# Substitutions in an antibody Fv against Rhizobium acylphosphatase

The target is acylphosphatase from Rhizobium: MTQRCERMVIDGALDSAALLPWVERHARKLGLEQTVCQADATRLILELTGPEELIDAMEIGCLLGPIDVWVDAIERSVKHG

The starting Fv, with VH and VL each numbered sequentially: VH: EVQLLESGGDLIQPGGSLRLSCAASGVTLSDYHMSWVRQAPGKGLEWVSIIGIGGRIDYADSVKGRFTISRDNSKNTLYLQMHSLRAEDTAVYYCARQVNVFFMDVWGKGTTVTVSS VL: DIVMTQSPSFLSASVGDRVTITCRASQGIRFQLAWYQQKPGKAPKLLIQAAYILKSGVPSRFSGSGSGTEFTLTISSLQPEDFATYYCQQFYKGPLTFGQGTKVEIK

Here is the predicted structure of the unmutated complex.
């Protein structure tokens, strides 16, 4: 499995008290290292470290799991540096 | 068991107006994003409109300005108000429960709108 | 708008056959594609979410694969209840768009 460090940007209407706890719990379930870099009502930025396949699963989880938010887009980029 | 039941489809002349209803049971509609999707006779599916949990609304370009999505939480019912109907609006109209704003995991039975002179 | 093109539009198959349906996107959509089944006179039913994830309760003979612009739905051993029309739908970018459908009929 290839280890990656990626930045995941989630844009939308993210005004939900349940969102961050859900995200943290799901990342932990997947065994990913996770840091919340920014979280406001319209944008959530995560740094994720782990196998690329599990980061893919995290993205799918963010699309499918939290039902009380409106996700406009999820973007991923490899963190350089 | 979650069920969605559309009604209000009819035969109507071009330029006419019609209101579709979608009654829900086994689910509280205000807890979900909800959409309308239509299917013209012998054709594929076309997304029409969405209303979000927080009241955010979006429309397909083909219906913008003519259709209005709404819901009445006290009646657990979704609506699609249609004005200035055209022949190309002829379709079976489905209401659907969204998984976020991406795809639809529960669909109603559909109601048929025919726009014809 | 992202155009989704299915092939074939129509296929005839026998019970027990392996069936493959292709969906092509006009631009890359990563894995953000769903598959639906629709029987005559019925509403569509969600089968597959995010290219390869079966919805709960969907038989394991259904599988999805692909990424980017090319996707497949496979039925490993066709059953009588699988004769239907199948639609793909992208959710990468609004507006949500569907393929034109693939009708699977009994040979």
């Amino acid at each position: 499995m290839t280890q990656r460090c990626e930045r995941m940007v989630i844009d939308g209407a993210l005004d939900s008290a349940a969102l961050l706890p859900w995200v943290e719990r799901h990342a932990r379930k997947l065994g990913l290292e996770q840091t919340v870099c920014q979280a406001d009502a319209t944008r959530l930025i995560l740094e994720l470290t782990g196998p690329e396949e599990l980061i893919d699963a995290m993205e799918i989880g963010c699309l499918l799991g939290p039902i009380d938010v409106w996700v406009d887009a999820i973007e991923r980029s490899v963190k350089h540096g | 068991e979650v069920q969605l039941l559309e009604s209000g489809g009819d035969l109507i002349q071009p330029g006419g107006s019609l209101r579709l209803s979608c009654a829900a049971s086994g689910v509280t509609l205000s807890d979900y994003h909800m959409s309308w999707v239509r299917q013209a006779p012998g054709k594929g599916l076309e997304w029409v409109s969405i209303i979000g949990i927080g009241g955010r609304i979006d429309y397909a370009d083909s219906v913008k300005g003519r259709f209005t999505i709404s819901r009445d939480n006290s009646k657990n019912t979704l609506y699609l108000q249609m004005h200035s109907l055209r022949a190309e609006d002829t379709a079976v109209y489905y209401c659907a429960r969204q998984v976020n704003v991406f795809f639809m995991d529960v669909w109603g039975k559909g109601t048929t709108v025919t726009v014809s002179s | 708008d992202i155009v989704m093109t299915q092939s074939p539009s129509f296929l005839s198959a026998s019970v027990g056959d392996r069936v493959t349906i292709t969906c092509r996107a006009s631009q890359g959509i990563r894995f953000q594609l769903a598959w639906y089944q629709q029987k005559p006179g019925k509403a569509p039913k969600l089968l597959i979410q995010a290219a390869y994830i079966l919805k709960s309760g969907v038989p394991s003979r259904f599988s999805g694969s692909g990424s980017g612009t090319e996707f497949t739905l496979t039925i490993s051993s066709l059953q009588p209840e699988d004769f239907a029309t199948y639609y793909c739908q992208q959710f990468y970018k609004g507006p949500l768009t569907f393929g034109q459908g693939t009708k699977v009929e009994i040979k």

All structures and binding effects here are computed predictions, not measurements.

## Round 1: VL R30Y

Problem: VL R30, in CDR-L1, forms a salt bridge with target E59 but lies near the like charge of target R76. What would you expect R30Y to do to predicted binding, if anything?

Solution: Probably weaken it. The model finds no reliable pose, so the starting design stays. In this background, tyrosine may not make up for the lost salt bridge.

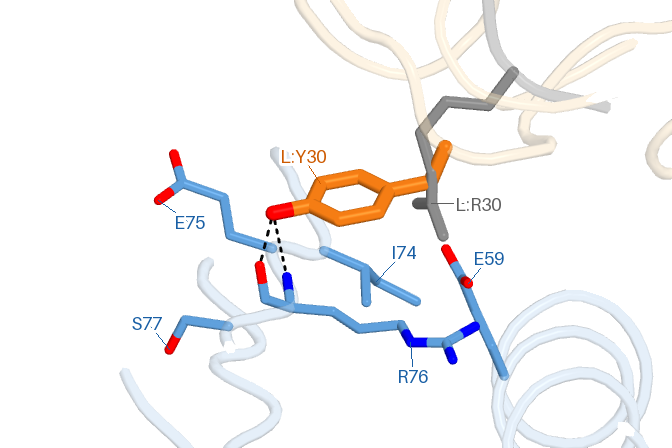
VL R30Y near target E59, E75 and R76, with the old side chain gray, the new one orange and target residues blue. In every panel, a dashed line is a polar contact in that particular model; only those that persist from model to model count as bonds in the text.

## Round 2: VH G52P

Problem: Consider G52P in CDR-H2, where VH G52 only grazes target W70. Does it raise, lower or preserve predicted binding?

Solution: It lowers it greatly, leaving the pose uncertain, and is dropped. The loop may need glycine's small size or backbone freedom.

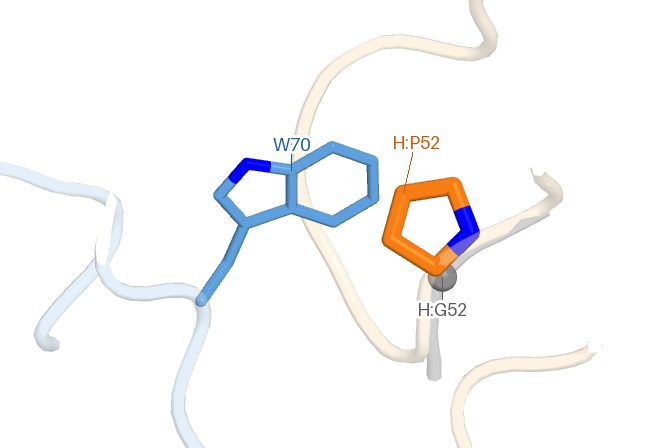
VH G52P beside target W70, with the variant laid onto the earlier pose.

## Round 3: VH I50L

Problem: VH I50, in CDR-H2, rests against target W70. Does I50L make the Fv a less effective binder in the model?

Solution: Yes, less effective, with no dependable pose, so I50 stays. Both residues are hydrophobic and equal in size, which suggests that the position of the branch matters.

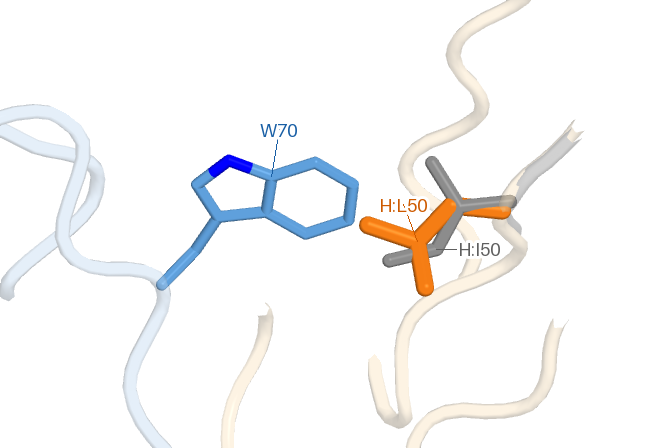
VH I50L beside target W70.

## Round 4: VH V99H

Problem: VH V99, in CDR-H3, touches target L64 at the end of a helix. How would you expect V99H to affect computed binding?

Solution: Probably strengthen it greatly, and this becomes the best design so far. H99 keeps the L64 contact, hydrogen-bonds to that residue's backbone and reaches target I67. Helix ends expose backbone carbonyls, which likely suits a ring that can both pack and donate a hydrogen bond. Nearby, VL Q49 gains target L64, VL Y52 gains target I60, and VL F31 trades target L63 for D56.

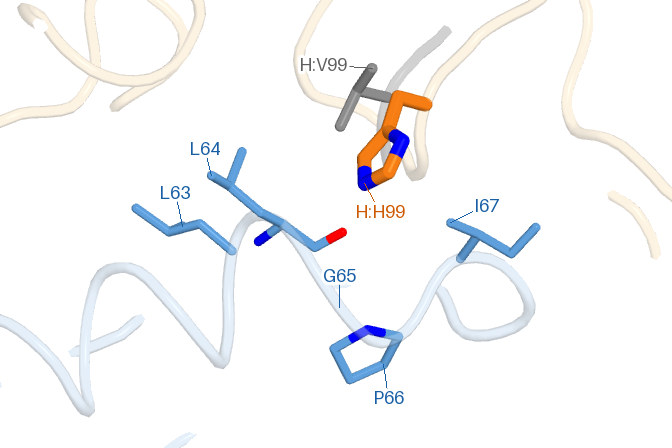
VH V99H near target L63, L64 and I67.

## Round 5: VL R30Y and VL G94K

Problem: VL R30 still pairs with target E59, while VL G94, in CDR-L3, has no lasting target contact. Consider R30Y with G94K. Does predicted binding rise, fall or hold?

Solution: It rises, and both are kept. Y30 lies against target E59, E75 and R76, hydrogen-bonding to E75 and the R76 backbone, while K94 reaches target W70. VH H99 gains a hydrogen bond to the target L63 backbone, and VH N100 loses its bond to target V71. R30Y alone fared worse, but that was before VH V99H, so the difference could come from H99, K94 or both.

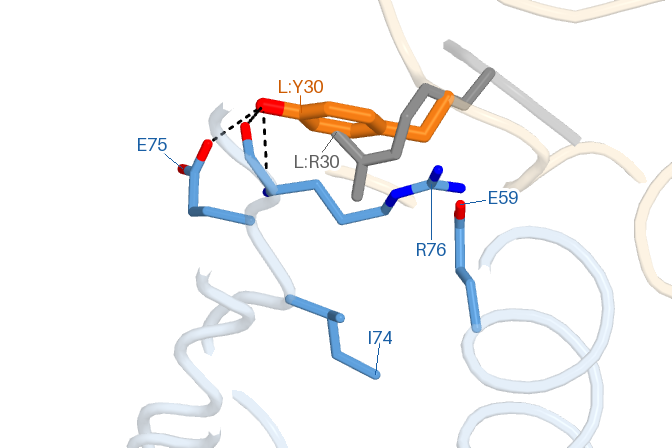
VL R30Y near target E59, E75 and R76.

## Round 6: VH N100W and VL F31P

Problem: VH N100, in CDR-H3, hydrogen-bonds to the backbone of target P66 and V69. VL F31, in CDR-L1, covers target D56, E59 and I60, and its backbone bonds to E59. Do N100W and F31P together make predicted binding less effective?

Solution: Yes, far less. No convincing pose emerges, and neither is kept. Tryptophan lacks asparagine's compact amide, and proline lacks both an aromatic ring and a backbone NH. Either could be responsible.

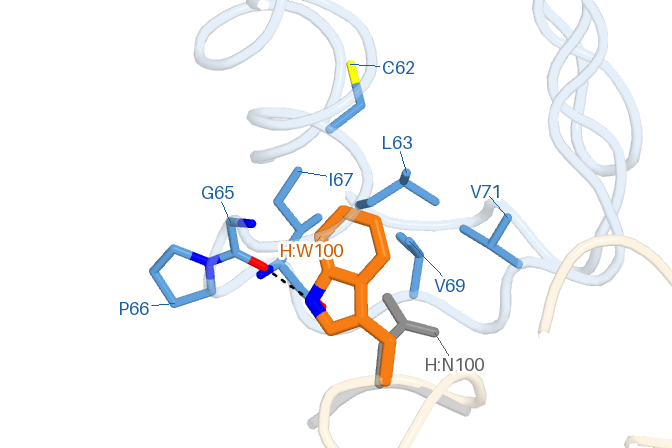
VH N100W near target P66, V69 and V71.

## Round 7: VH G52F, VH N100E and VL Q32R

Problem: VH G52 skims target W70, and VH N100 holds the backbone of target P66 and V69. VL Q32, in CDR-L1, touches target L63 and hydrogen-bonds to the target I74 backbone. What should G52F, N100E and Q32R do to modelled binding?

Solution: Probably weaken it severely. The pose is unreliable, and all are discarded. Phenylalanine may crowd the loop, glutamate cannot donate hydrogen bonds to carbonyls, and arginine may be too long, but their effects cannot be separated.

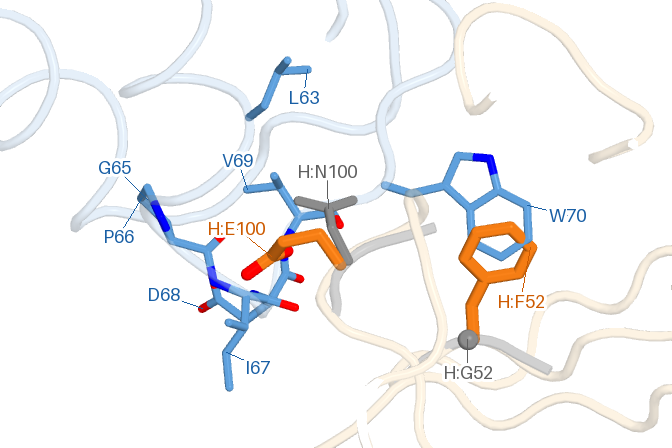
VH N100E and G52F near target P66, V69 and W70, with the variant laid onto the earlier pose.

## Round 8: VL A50F

Problem: Consider A50F in CDR-L2, where VL A50 sits against I60 on the target helix. Does it raise, lower or preserve computed binding?

Solution: It lowers it sharply, with no trustworthy pose, so A50 stays. A methyl group already reaches the helix, and a phenyl ring probably has no room.

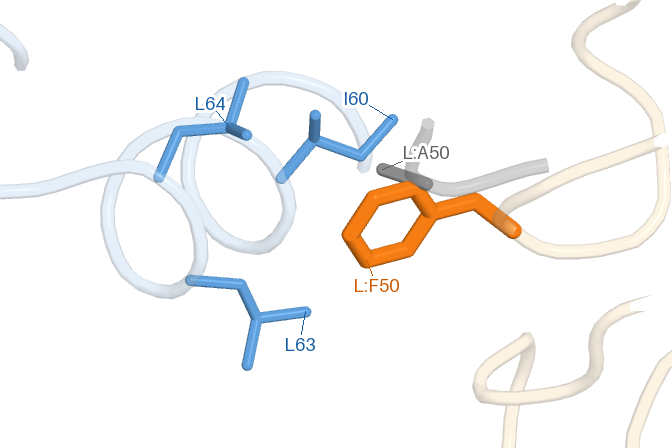
VL A50F near target I60, L63 and L64.

## Round 9: VL F31N

Problem: VL F31 lies across target D56, E59 and I60. Does F31N render the Fv less effective at binding in the model?

Solution: Yes, less effective, and F31 stays. N31 adds a side-chain hydrogen bond to target E59 but gives up D56 and I60, while VL Y30 stops packing against E59. The new polar contact probably cannot replace the ring's broad coverage.

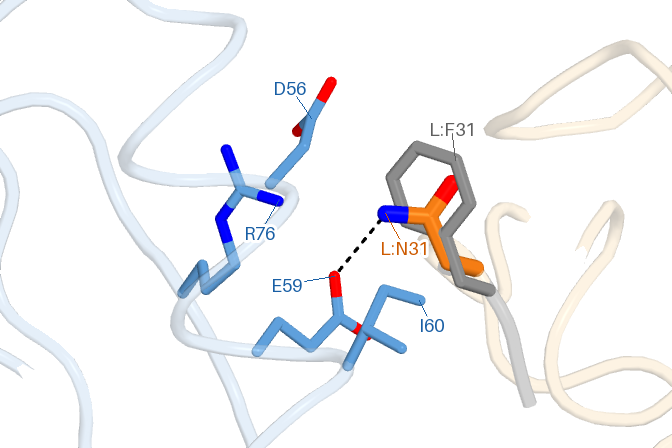
VL F31N near target D56, E59 and I60.

## Round 10: VL F31Y

Problem: Again VL F31 starts against target D56, E59 and I60. What would you expect F31Y to do to predicted binding?

Solution: Probably weaken it, so F31 is retained. Y31 preserves those contacts and adds a hydrogen bond to target D56, so the contacts do not explain the loss. Taking the hydroxyl out of water may cost more than its bond returns.

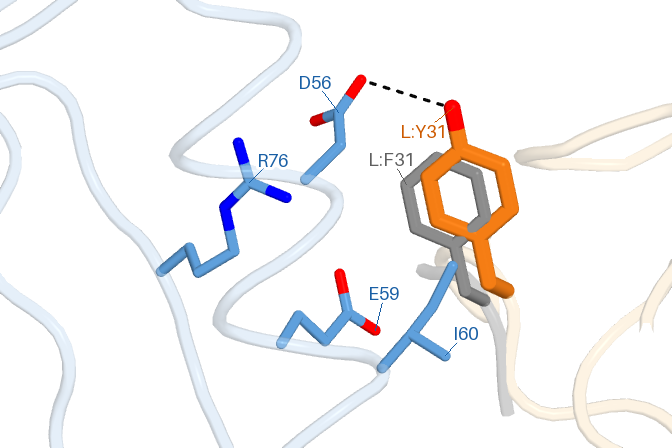
VL F31Y near target D56, E59 and I60.

## Round 11: VH V101T

Problem: Consider V101T in CDR-H3, where VH V101 nestles against W70 and V71 on a target strand. Does predicted binding rise, fall or hold?

Solution: It rises, giving a new best design so far. T101 still touches W70 and now hydrogen-bonds to the V71 backbone. VH N100 regains its own bond to V71 and VH H33 gains W70, although VL Y30 loses its bond to target E75. Threonine likely fits because it keeps valine's branched shape while offering a hydroxyl to the strand.

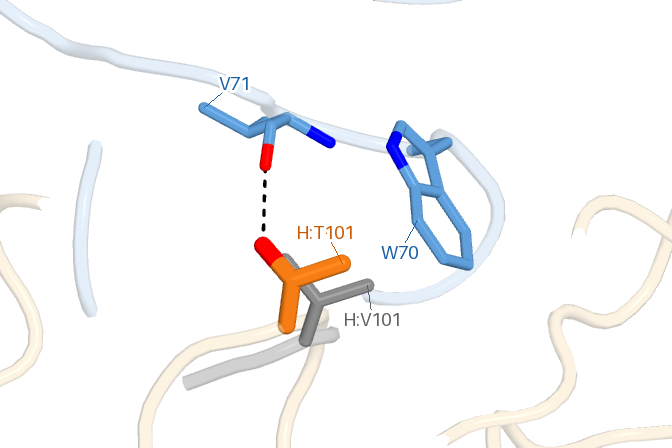
VH V101T beside target W70 and V71.

## Round 12: VH T101A

Problem: VH T101 now touches target W70 and bonds to the target V71 backbone. Does T101A make modelled binding less effective?

Solution: Yes, far less, and T101 stays. A101 still meets W70 but loses the hydrogen bond. Valine also lacked that bond, so the size of the drop suggests that branched bulk matters too.

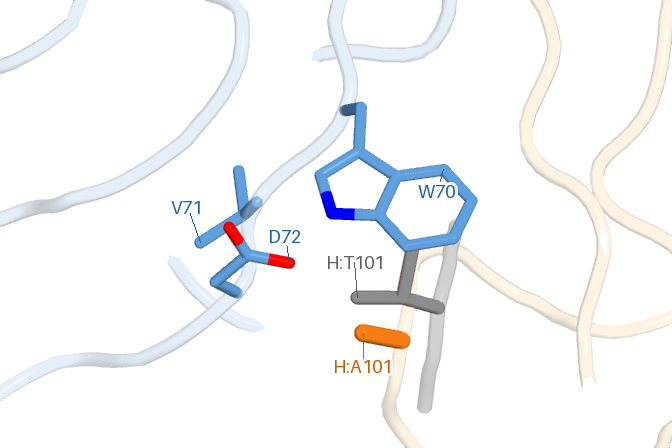
VH T101A near target W70, V71 and D72.

## Round 13: VL Y92R

Problem: VL Y92, in CDR-L3, leans on target E75 and hydrogen-bonds to it. What, if anything, would you expect Y92R to do to computed binding?

Solution: Probably little or nothing, and it is not adopted. R92 forms a salt bridge with E75, and VL Y30 recovers its bond there, while VH Y32 loses target I67. The gains and losses seem to cancel.

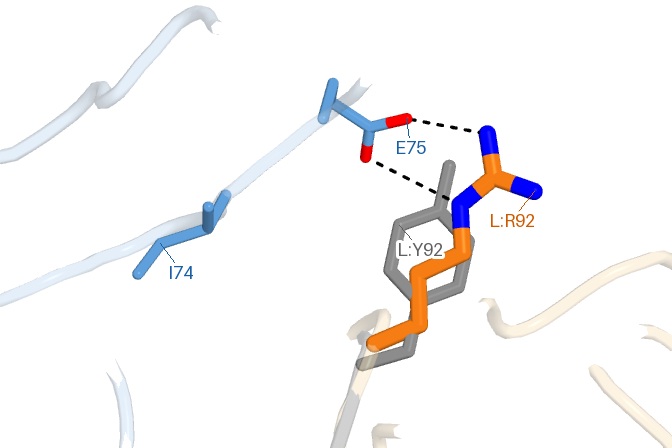
VL Y92R near target I74 and E75.

## Round 14: VH H33F, VL Y52L and VL Y92R

Problem: VH H33, in CDR-H1, touches target W70 and bonds to the target V69 backbone. VL Y52, in CDR-L2, rests on target I60, and VL Y92 bonds to target E75. Consider H33F, Y52L and Y92R together. Do they raise, lower or preserve predicted binding?

Solution: They raise it, and all are carried forward. F33 keeps W70 without the hydrogen bond, L52 only brushes I60, and R92 pairs with E75. VH D58 gains target W70 and VL A50 gains target L64, while VH Y32 and H99 lose target I67. Y92R alone was neutral, which points toward the other substitutions or the combination, but neither H33F nor Y52L is tested alone.

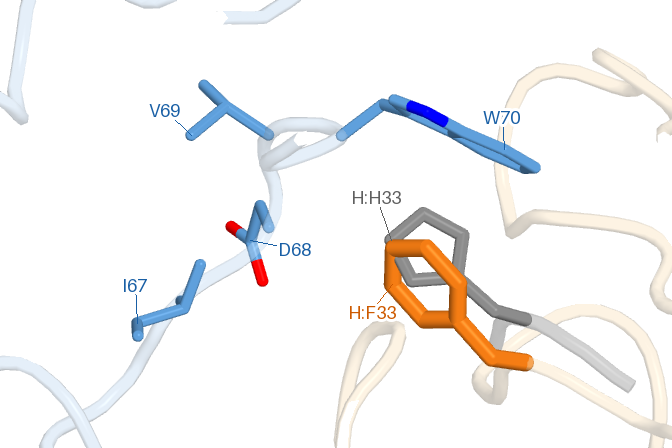
VH H33F near target V69 and W70.

## Round 15: VH D58S

Problem: VH D58, in CDR-H2, now touches target W70. Does D58S leave the Fv less effective at binding in the model?

Solution: No, about equally effective, so D58 stays. S58 also touches W70, suggesting that this contact does not need a negative charge.

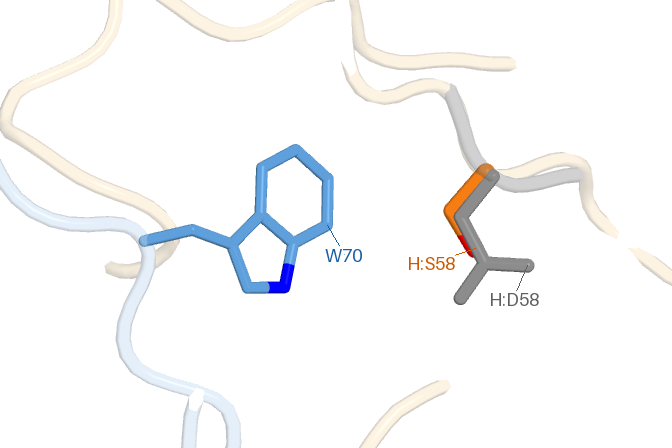
VH D58S beside target W70.

## The final design and what the predictions favor

The best design overall comes from round 14 and carries VH H33F, V99H and V101T with VL R30Y, Y52L, Y92R and G94K. It has a confidently modelled interface and is predicted to bind far better than the start.

Its sequence: VH: EVQLLESGGDLIQPGGSLRLSCAASGVTLSDYFMSWVRQAPGKGLEWVSIIGIGGRIDYADSVKGRFTISRDNSKNTLYLQMHSLRAEDTAVYYCARQHNTFFMDVWGKGTTVTVSS VL: DIVMTQSPSFLSASVGDRVTITCRASQGIYFQLAWYQQKPGKAPKLLIQAALILKSGVPSRFSGSGSGTEFTLTISSLQPEDFATYYCQQFRKKPLTFGQGTKVEIK

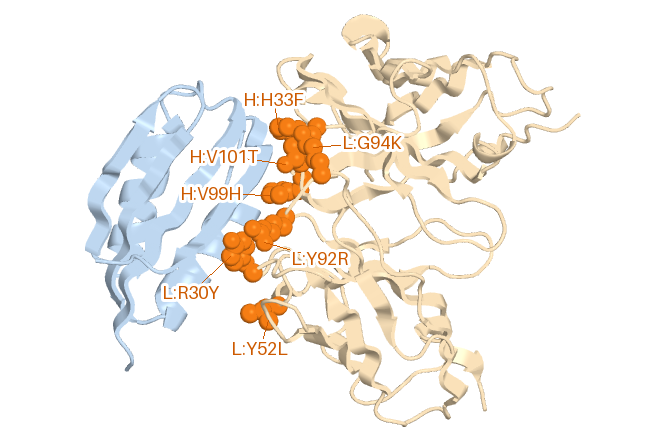
The final complex, with the target pale blue, the Fv pale orange and side chains that differ from the start as orange spheres.

The predictions favor close hydrophobic cover of the target helix: phenylalanine at VL 31 against I60, small alanine at VL 50 against I60 and L64, and VH F102 and F103 against L63 and L64. Around target W70, they favor isoleucine at VH 50 and glycine at VH 52, with F33 alongside.

For the target's exposed backbone, they favor compact hydrogen-bond donors: VH H99 at the helix end, and VH N100 and T101 along V69 and V71. The clearest single gains come from H99 and T101, which both pack and bond.

At the acidic rim, the final model pairs target D72 with VH R56 and VL K94, and target E75 with VL R92 and Y30. An added salt bridge alone is no assurance of gain, and Y30 appears to depend on its context.

The predictions argue against bulk at VL 50, proline at VH 52, leucine at VH 50, alanine at VH 101, and asparagine or tyrosine at VL 31. Replacing VH N100 also looks risky, though it is only tried in combinations.